The target is NAD(P)(+)--arginine ADP-ribosyltransferase from Rotaria socialis.

Target sequence: MEFFMRRDELKQRAYTGIAYRGITLSINELDIYKRAVRNESKGVLNFKSFSSASRDPMIALRFATKYPPKENEKIVLFIFEIYAATPTVFSIENISYFPHEREVLILPGSLFIIDSVEENLSMNITTVHLTHWEVPVPFLTKIHQTFRCGKRRFLS

Starting minibinder: DDEEETVETEDGTVVVVSEKAFEKYMKAMNKLFDKIDKYVDEIAENGDDDDDDMIDFLLFLFDLAEEFESGGFSDFEVKVFLQQLYRIILVVLE

Here is the predicted structure of the unmutated complex.
């Protein structure tokens, strides 16, 4: 489901923390992520469409295991580490028709560095760890304080 | 060696580059962030807290964007840098 929110309303819902997304991938798609973490390589995931994740790993895992994978498919759990409140990743738990899903919405344009791919052969689940790629938080904070504090000083 | 591979997936595009190319990109970005950091320090210490300081800073950021675009990076690498500058601009205007 797609819905439009005003920009300032979304800003209030910017999310930091861990989010999880359970999906099935073909073996060929999963191989792309494995190549991205090989020695001497770096991989970046650039989201091109809306993607739904959950703050609750058990919800994401249940979604990932809802149906058995086909022969050429693997169950994959994406683990997103989001360290900065940005206009591209939002918690929509409080406005979702299904708030128990603890939904985090990832917008097109979000960037994540692919850190690792770990296979659990006994559980037949592969986890892919990703870190949000954004301007360092201390840097943004310093700039915000410099220009916001200056304006307040001027007005006072 | 400097080849980047772009592959479409269900959620988006995965771009794979060499670690060497990524390190070159990060070094260039860190230099530009250092310039920005120093500029912000000057404003914080000596600025008049007016709109002219903000406009001058925005013009400075545009000059940095031109510098980075001239640095021989791929279209994707330039887009990422410009997106990061846009984040800084939003924080200034906020």
């Amino acid at each position: 489901m797609e819905f439009f929110m005003r920009r300032d309303e979304l800003k209030q819902r910017a999310y930091t923390g861990i989010a999880y997304r359970g999906i099935t991938l073909s073996i060929n798609e999963l191989d792309i992520y494995k190549r991205a973490v090989r020695n001497e390589s770096k991989g970046v995931l650039n989201f091109k469409s809306f993607s739904s994740a959950s703050r609750d790993p058990m919800i994401a895992l249940r979604f990932a295991t809802k149906y058995p994978p086909k022969e050429n498919e693997k169950i994959v759990l994406f683990i997103f580490e989001i360290y900065a409140a940005t206009p591209t990743v939002f918690s929509i738990e409080n406005i979702s028709y299904f708030p128990h899903e603890r939904e985090v919405l990832i917008l097109p344009g979000s960037l994540f560095i692919i850190d690792s791919v770990e296979e659990n052969l006994s559980m037949n689940i592969t986890t892919v760890h990703l870190t949000h790629w954004e301007v360092p938080v201390p840097f943004l904070t310093k700039i915000h304080q410099t220009f916001r504090c200056g304006k307040r000083r001027f007005l006072s | 060696d400097d080849e980047e591979e772009t592959v479409e997936t269900e959620d988006g595009t995965v771009v794979v580059v060499s670690e060497k190319a990524f390190e070159k990109y990060m070094k260039a970005m860190n230099k530009l962030f250092d310039k920005i950091d120093k500029y912000v320090d000057e404003i914080a210490e000596n600025g008049d807290d007016d709109d002219d300081d903000m406009i001058d800073f925005l013009l400075f950021l545009f000059d940095l964007a031109e510098e980075f675009e001239s640095g021989g990076f791929s279209d994707f690498e330039v887009k990422v840098f410009l997106q990061q500058l846009y984040r800084i601009i939003l924080v200034v205007l906020e």

Every structure and outcome here is a computer prediction, and none has been tested at the bench.

## Variant 1: E5R + R87Y

We begin with the starting design as our parent. The binder's Glu5 forms a salt bridge with target Arg35, while its Arg87 forms one with target Glu134 and leans on Val135.

The modelled interaction gets weaker. Arg5 now faces another positive charge, and Tyr87 rests against target Pro87, Thr88 and Glu134 with no charge to offer. Either broken salt bridge could be responsible.

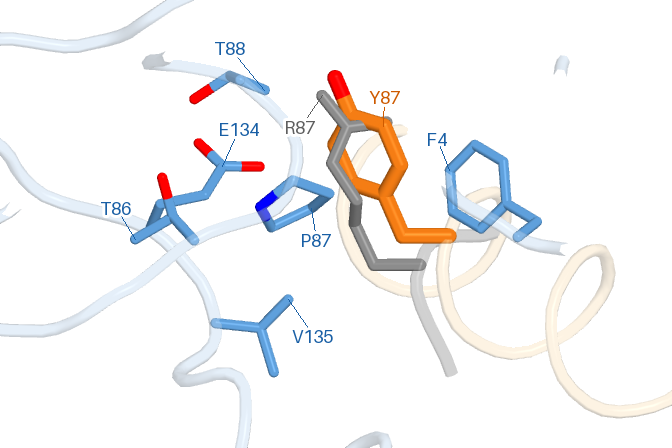
R87Y near target Pro87, Thr88, Glu134 and Val135, with the old side chain in gray, the new one in orange and target residues in blue. The close-ups each come from a single predicted structure, whose polar contacts are dashed; the text counts only contacts that most of the models share.

## Variant 2: V15S + F22Y

The binder's Val15, in its second strand, makes a backbone hydrogen bond with target Val44. Phe22, in its first helix, lies against target Lys42 and Trp133.

Predicted affinity falls. Ser15 keeps the backbone bond, but Tyr22 trades Trp133 for target Ile113. Losing that aromatic contact may matter, as may serine's lower preference for strands.

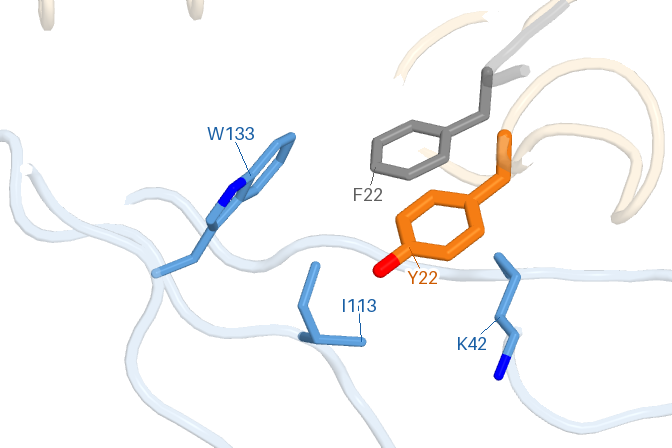
F22Y beside target Lys42, Ile113 and Trp133.

## Variant 3: V14E + I36A

Both binder residues have hydrophobic partners: Val14 nestles among target Ile32, Tyr33 and Ile114, and Ile36 touches target Phe139.

The modelled interaction gets much weaker. The binder can no longer be placed reliably, so we have no new contacts to read. Burying a charge in an oily patch is probably costly, though shortening Ile36 may contribute too.

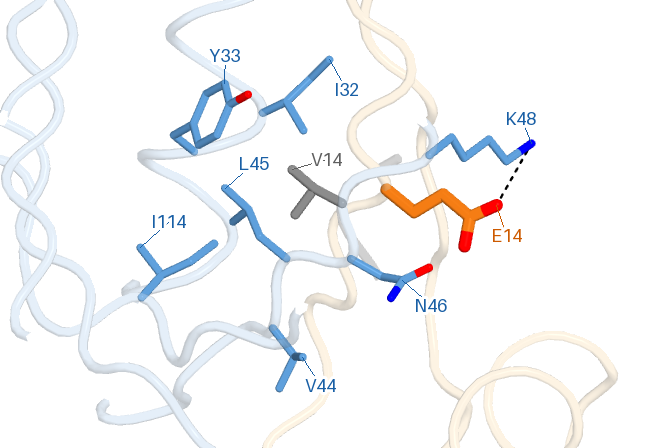
V14E with target Ile32, Tyr33, Leu45 and Ile114.

## Variant 4: V14L + R87M

Here the binder's Val14, on the target's Ile32 patch, grows slightly, and Arg87, the partner of target Glu134, becomes uncharged.

Down goes the predicted affinity. Leu14 keeps the patch and adds target Leu45, whereas Met87 touches only target Pro87. Both replacements of Arg87 have now lost the salt bridge and fared worse, which points to that charge pair, although neither was tested alone.

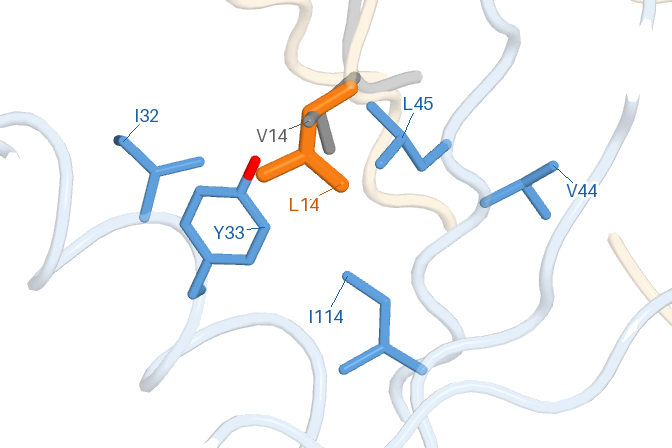
V14L among target Ile32, Tyr33, Leu45 and Ile114.

## Variant 5: T13E + D37Y

The binder's Thr13 pairs with the backbone of target Asn46 and hydrogen-bonds to Lys48. Its Asp37 touches target Phe139 and forms a salt bridge with Lys142.

The result is a weaker modelled interaction. Glu13 gains a hydrogen bond to Asn46 but loses the one to Lys48, and Tyr37 keeps only Phe139. Elsewhere, binder Phe22 leaves target Trp133, and binder Lys79 comes near the like-charged target Lys48. No single cause stands out.

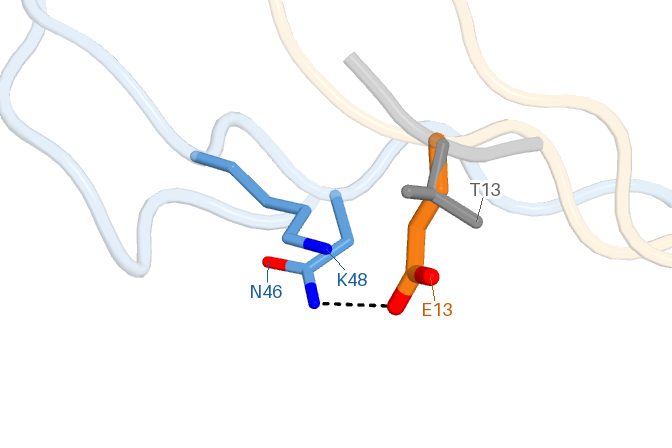
T13E next to target Asn46 and Lys48.

## Variant 6: F33V + I88T

The binder's Phe33 and Ile88 converge on target Phe139 from different helices, and Ile88 also meets target Ile143.

Predicted affinity falls sharply. Val33 still reaches Phe139, but Thr88 hardly grazes either partner, and binder Tyr25 loses target Trp133. Smaller side chains, one of them polar, probably leave this hydrophobic helix face poorly covered.

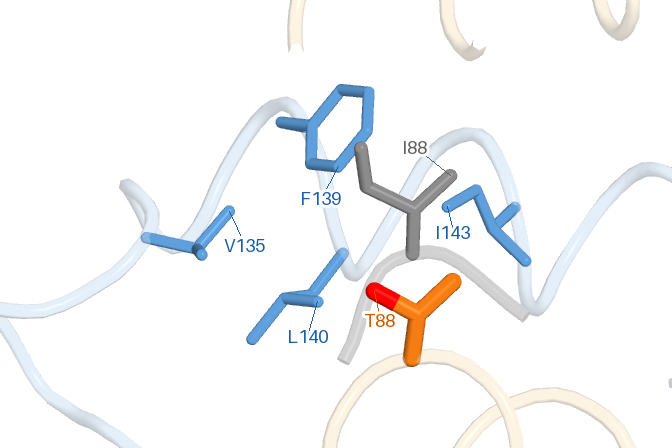
I88T near target Phe139 and Ile143.

## Variant 7: V7T + D11L

Binder Val7 rests on target Ile32. In the loop that follows, Asp11 forms a salt bridge with target Arg21, touches Phe47 and bonds to the backbone of Lys48.

Predicted affinity holds steady. Thr7 stays on Ile32, while Leu11 keeps the backbone bond and settles against target Arg21, Ile23, Leu45, Phe47 and Phe78. The added packing may offset the lost salt bridge.

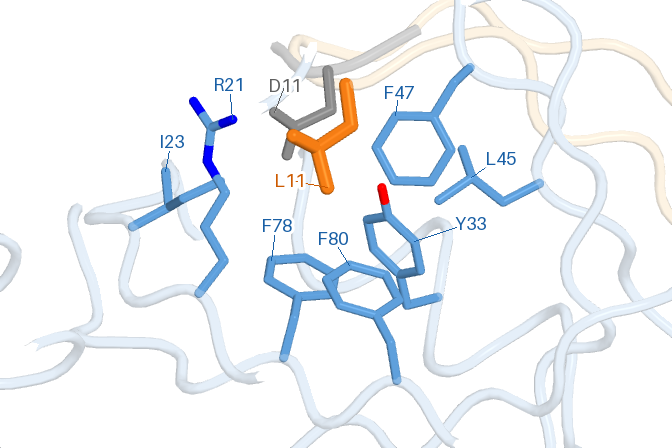
D11L among target Arg21, Ile23, Leu45, Phe47 and Phe78.

## Variant 8: D11A + E94Q

These mutations remove binder charges: Asp11 pairs with target Arg21, and the terminal Glu94 with target Lys11.

The modelled interaction is essentially unchanged. Ala11 touches only target Phe78, and Gln94 just brushes His144. Both salt bridges seem dispensable, perhaps helped by new contacts from the binder's first strand and loop to target Ile23, Glu29 and Ile32.

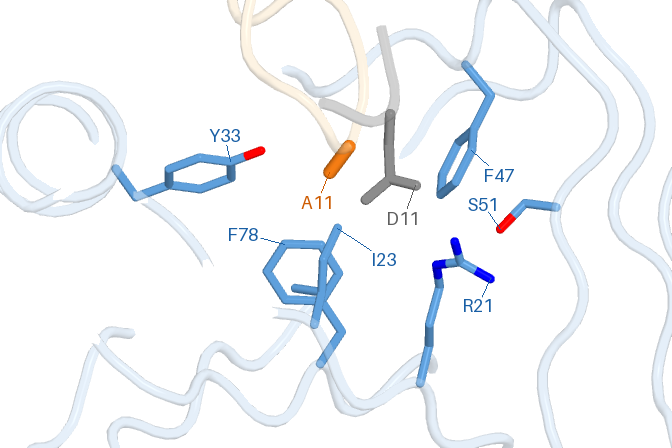
D11A with target Arg21, Phe47 and Phe78.

## Variant 9: V7L + E10N

The binder's Val7 sits on target Ile32, and its Glu10 lies close to another acid, target Glu29.

We see no real shift in predicted affinity. Leu7 keeps Ile32, and Asn10 replaces the repulsion with hydrogen bonds to Glu29. That looks favorable, and the contacts do not explain why it brings no gain.

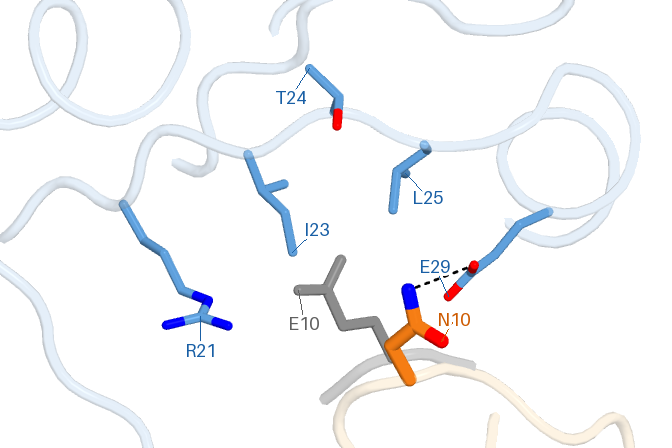
E10N near target Ile23 and Glu29.

## Variant 10: G12R + D37P

Binder Gly12 only skims the target from Leu45 to Lys48, while Asp37 contacts target Phe139 and Lys142.

The modelled interaction stays about level. Arg12 forms a salt bridge with target Glu29 and lies against Leu45 and Phe47, but binder Asp11 loses target Arg21. Pro37 retains Phe139 and gives up Lys142. Gains and losses may cancel, and the Asp37 salt bridge appears not to be essential.

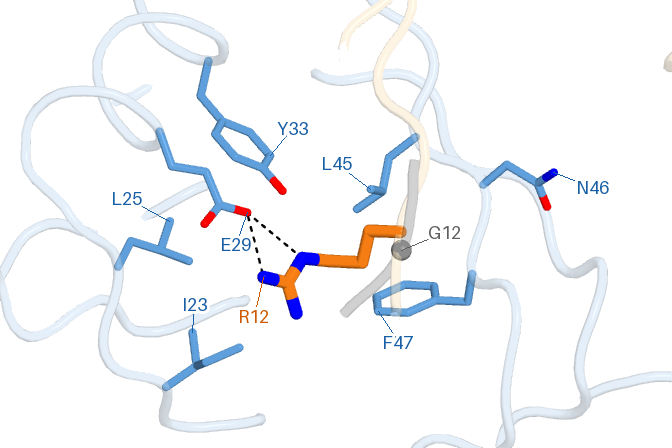
G12R beside target Glu29, Leu45 and Phe47.

## Variant 11: V17L + F76L

The binder's Val17 bonds to the backbone of target Lys42. Phe76, in its third helix, covers target Val44 and Leu111.

There is a large fall in predicted affinity. Leu17 preserves the backbone bond, but Leu76 loses both partners and scarcely reaches target Asn46. Further along that helix, binder Gln83, Arg87 and Ile88 also lose contacts. The ring may help seat the whole helix, though we cannot exclude an effect of Leu17.

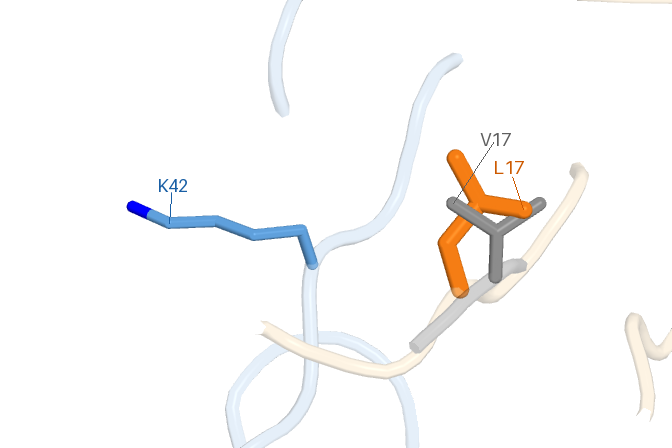
V17L beside target Lys42.

## Variant 12: E19K + V91A

Binder Glu19 lies against target Glu40 and bonds to its backbone. Val91 presses on target Leu140, Ile143 and His144.

The modelled interaction gets stronger, and this variant becomes the parent. Lys19 keeps the same contacts, with no salt bridge, though a positive charge plausibly suits the acidic neighbor. Ala91 retains Leu140 and Ile143 and makes a backbone hydrogen bond to His144, perhaps because a smaller side chain lets the helices approach. Either mutation, or both, could supply the gain.

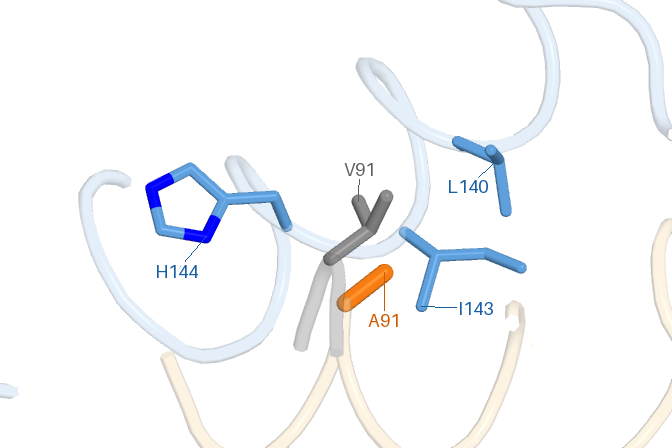
V91A against target Leu140, Ile143 and His144.

## Variant 13: D49A + A65V

In the new parent, the binder's loop residue Asp49 touches target Lys151, and Ala65 has no consistent contact with the target.

Predicted affinity hardly moves, so the parent stays. Ala49 shifts onto target Phe147, and Val65 remains out of contact. Both positions seem tolerant of these mutations.

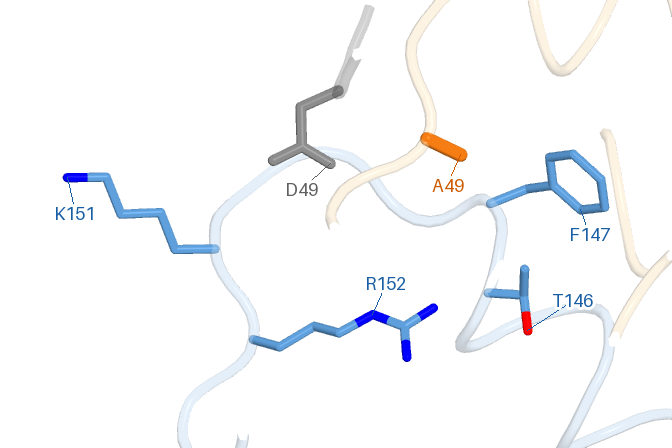
D49A near target Phe147 and Lys151.

## Variant 14: F22V + I88L

The binder's Phe22 now spans target Lys42, Ile113 and Trp133, while Ile88 contacts target Phe139 and Ile143.

This pair leaves the modelled interaction far weaker. Val22 keeps only Lys42, and Leu88 only Phe139. Binder Val40 and Val80 also lose target Ile143 and Trp133, respectively. As with Tyr22 and Thr88 earlier, those two target residues lose cover, suggesting that shape matters here as well as hydrophobicity.

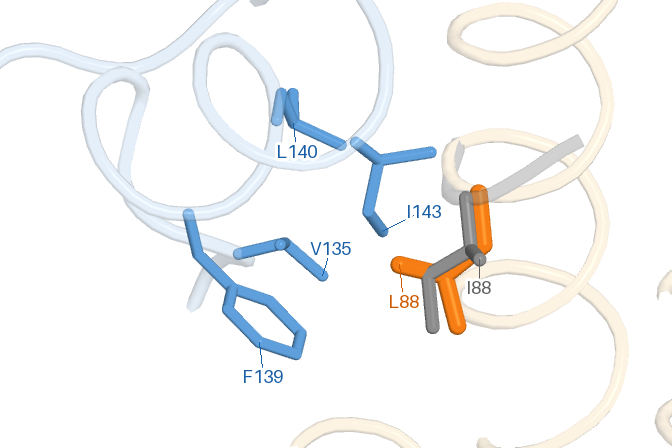
I88L near target Phe139 and Ile143.

## Variant 15: V7L + Q84M

Binder Val7 touches target Ile32, and the polar Gln84 rests on target Val135.

Predicted affinity rises, and we keep both mutations. Leu7 adds target Arg35, while Met84 stretches across Trp133, Glu134 and Val135. A flexible, nonpolar side chain probably suits that surface. V7L brought no gain alongside E10N, which hints that Met84 matters more, without proving it.

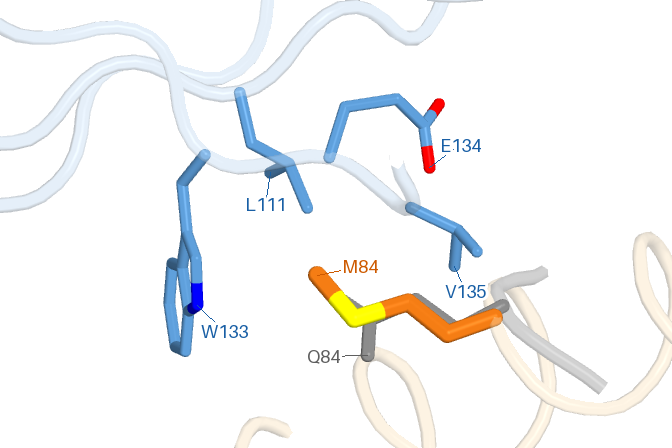
Q84M against target Trp133, Glu134 and Val135.

## What this target wants

The best design overall carries V7L + E19K + Q84M + V91A. Its interface is confidently modelled, and its predicted affinity is far above that of the starting design.

Final sequence: DDEEETLETEDGTVVVVSKKAFEKYMKAMNKLFDKIDKYVDEIAENGDDDDDDMIDFLLFLFDLAEEFESGGFSDFEVKVFLQMLYRIILAVLE

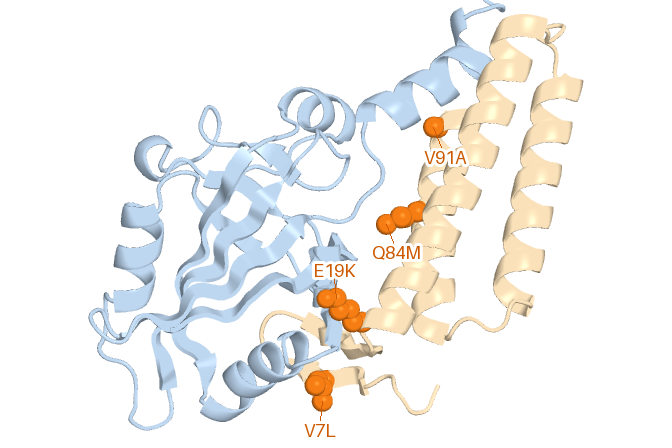
The final complex, with the target in pale blue, the binder in pale orange and the side chains that differ from the start as orange spheres.

The predictions favor a binder strand, residues 13 to 17, that pairs with the target backbone at Lys42, Val44 and Asn46, with a compact hydrophobic residue at binder position 14 facing target Ile32, Tyr33 and Ile114.

They also favor closely fitted helices. On the binder, that means Phe22 and Met84 at target Trp133, Phe76 at Val44, and Phe33, Ile36 and Ile88 around Phe139, with Ile88 also covering Ile143. A small residue at binder position 91 and a lysine at 19 do well together.

Among the binder's charges, Arg87 opposite target Glu134 looks most worth keeping, and possibly Glu5 opposite Arg35, while positions 10, 11, 49 and 94 are more forgiving. Since every mutation came with a partner, these assignments remain inferences. The predictions argue against burying a charge at binder position 14, replacing the phenylalanines at 22 and 76, or reshaping Ile88, even to leucine.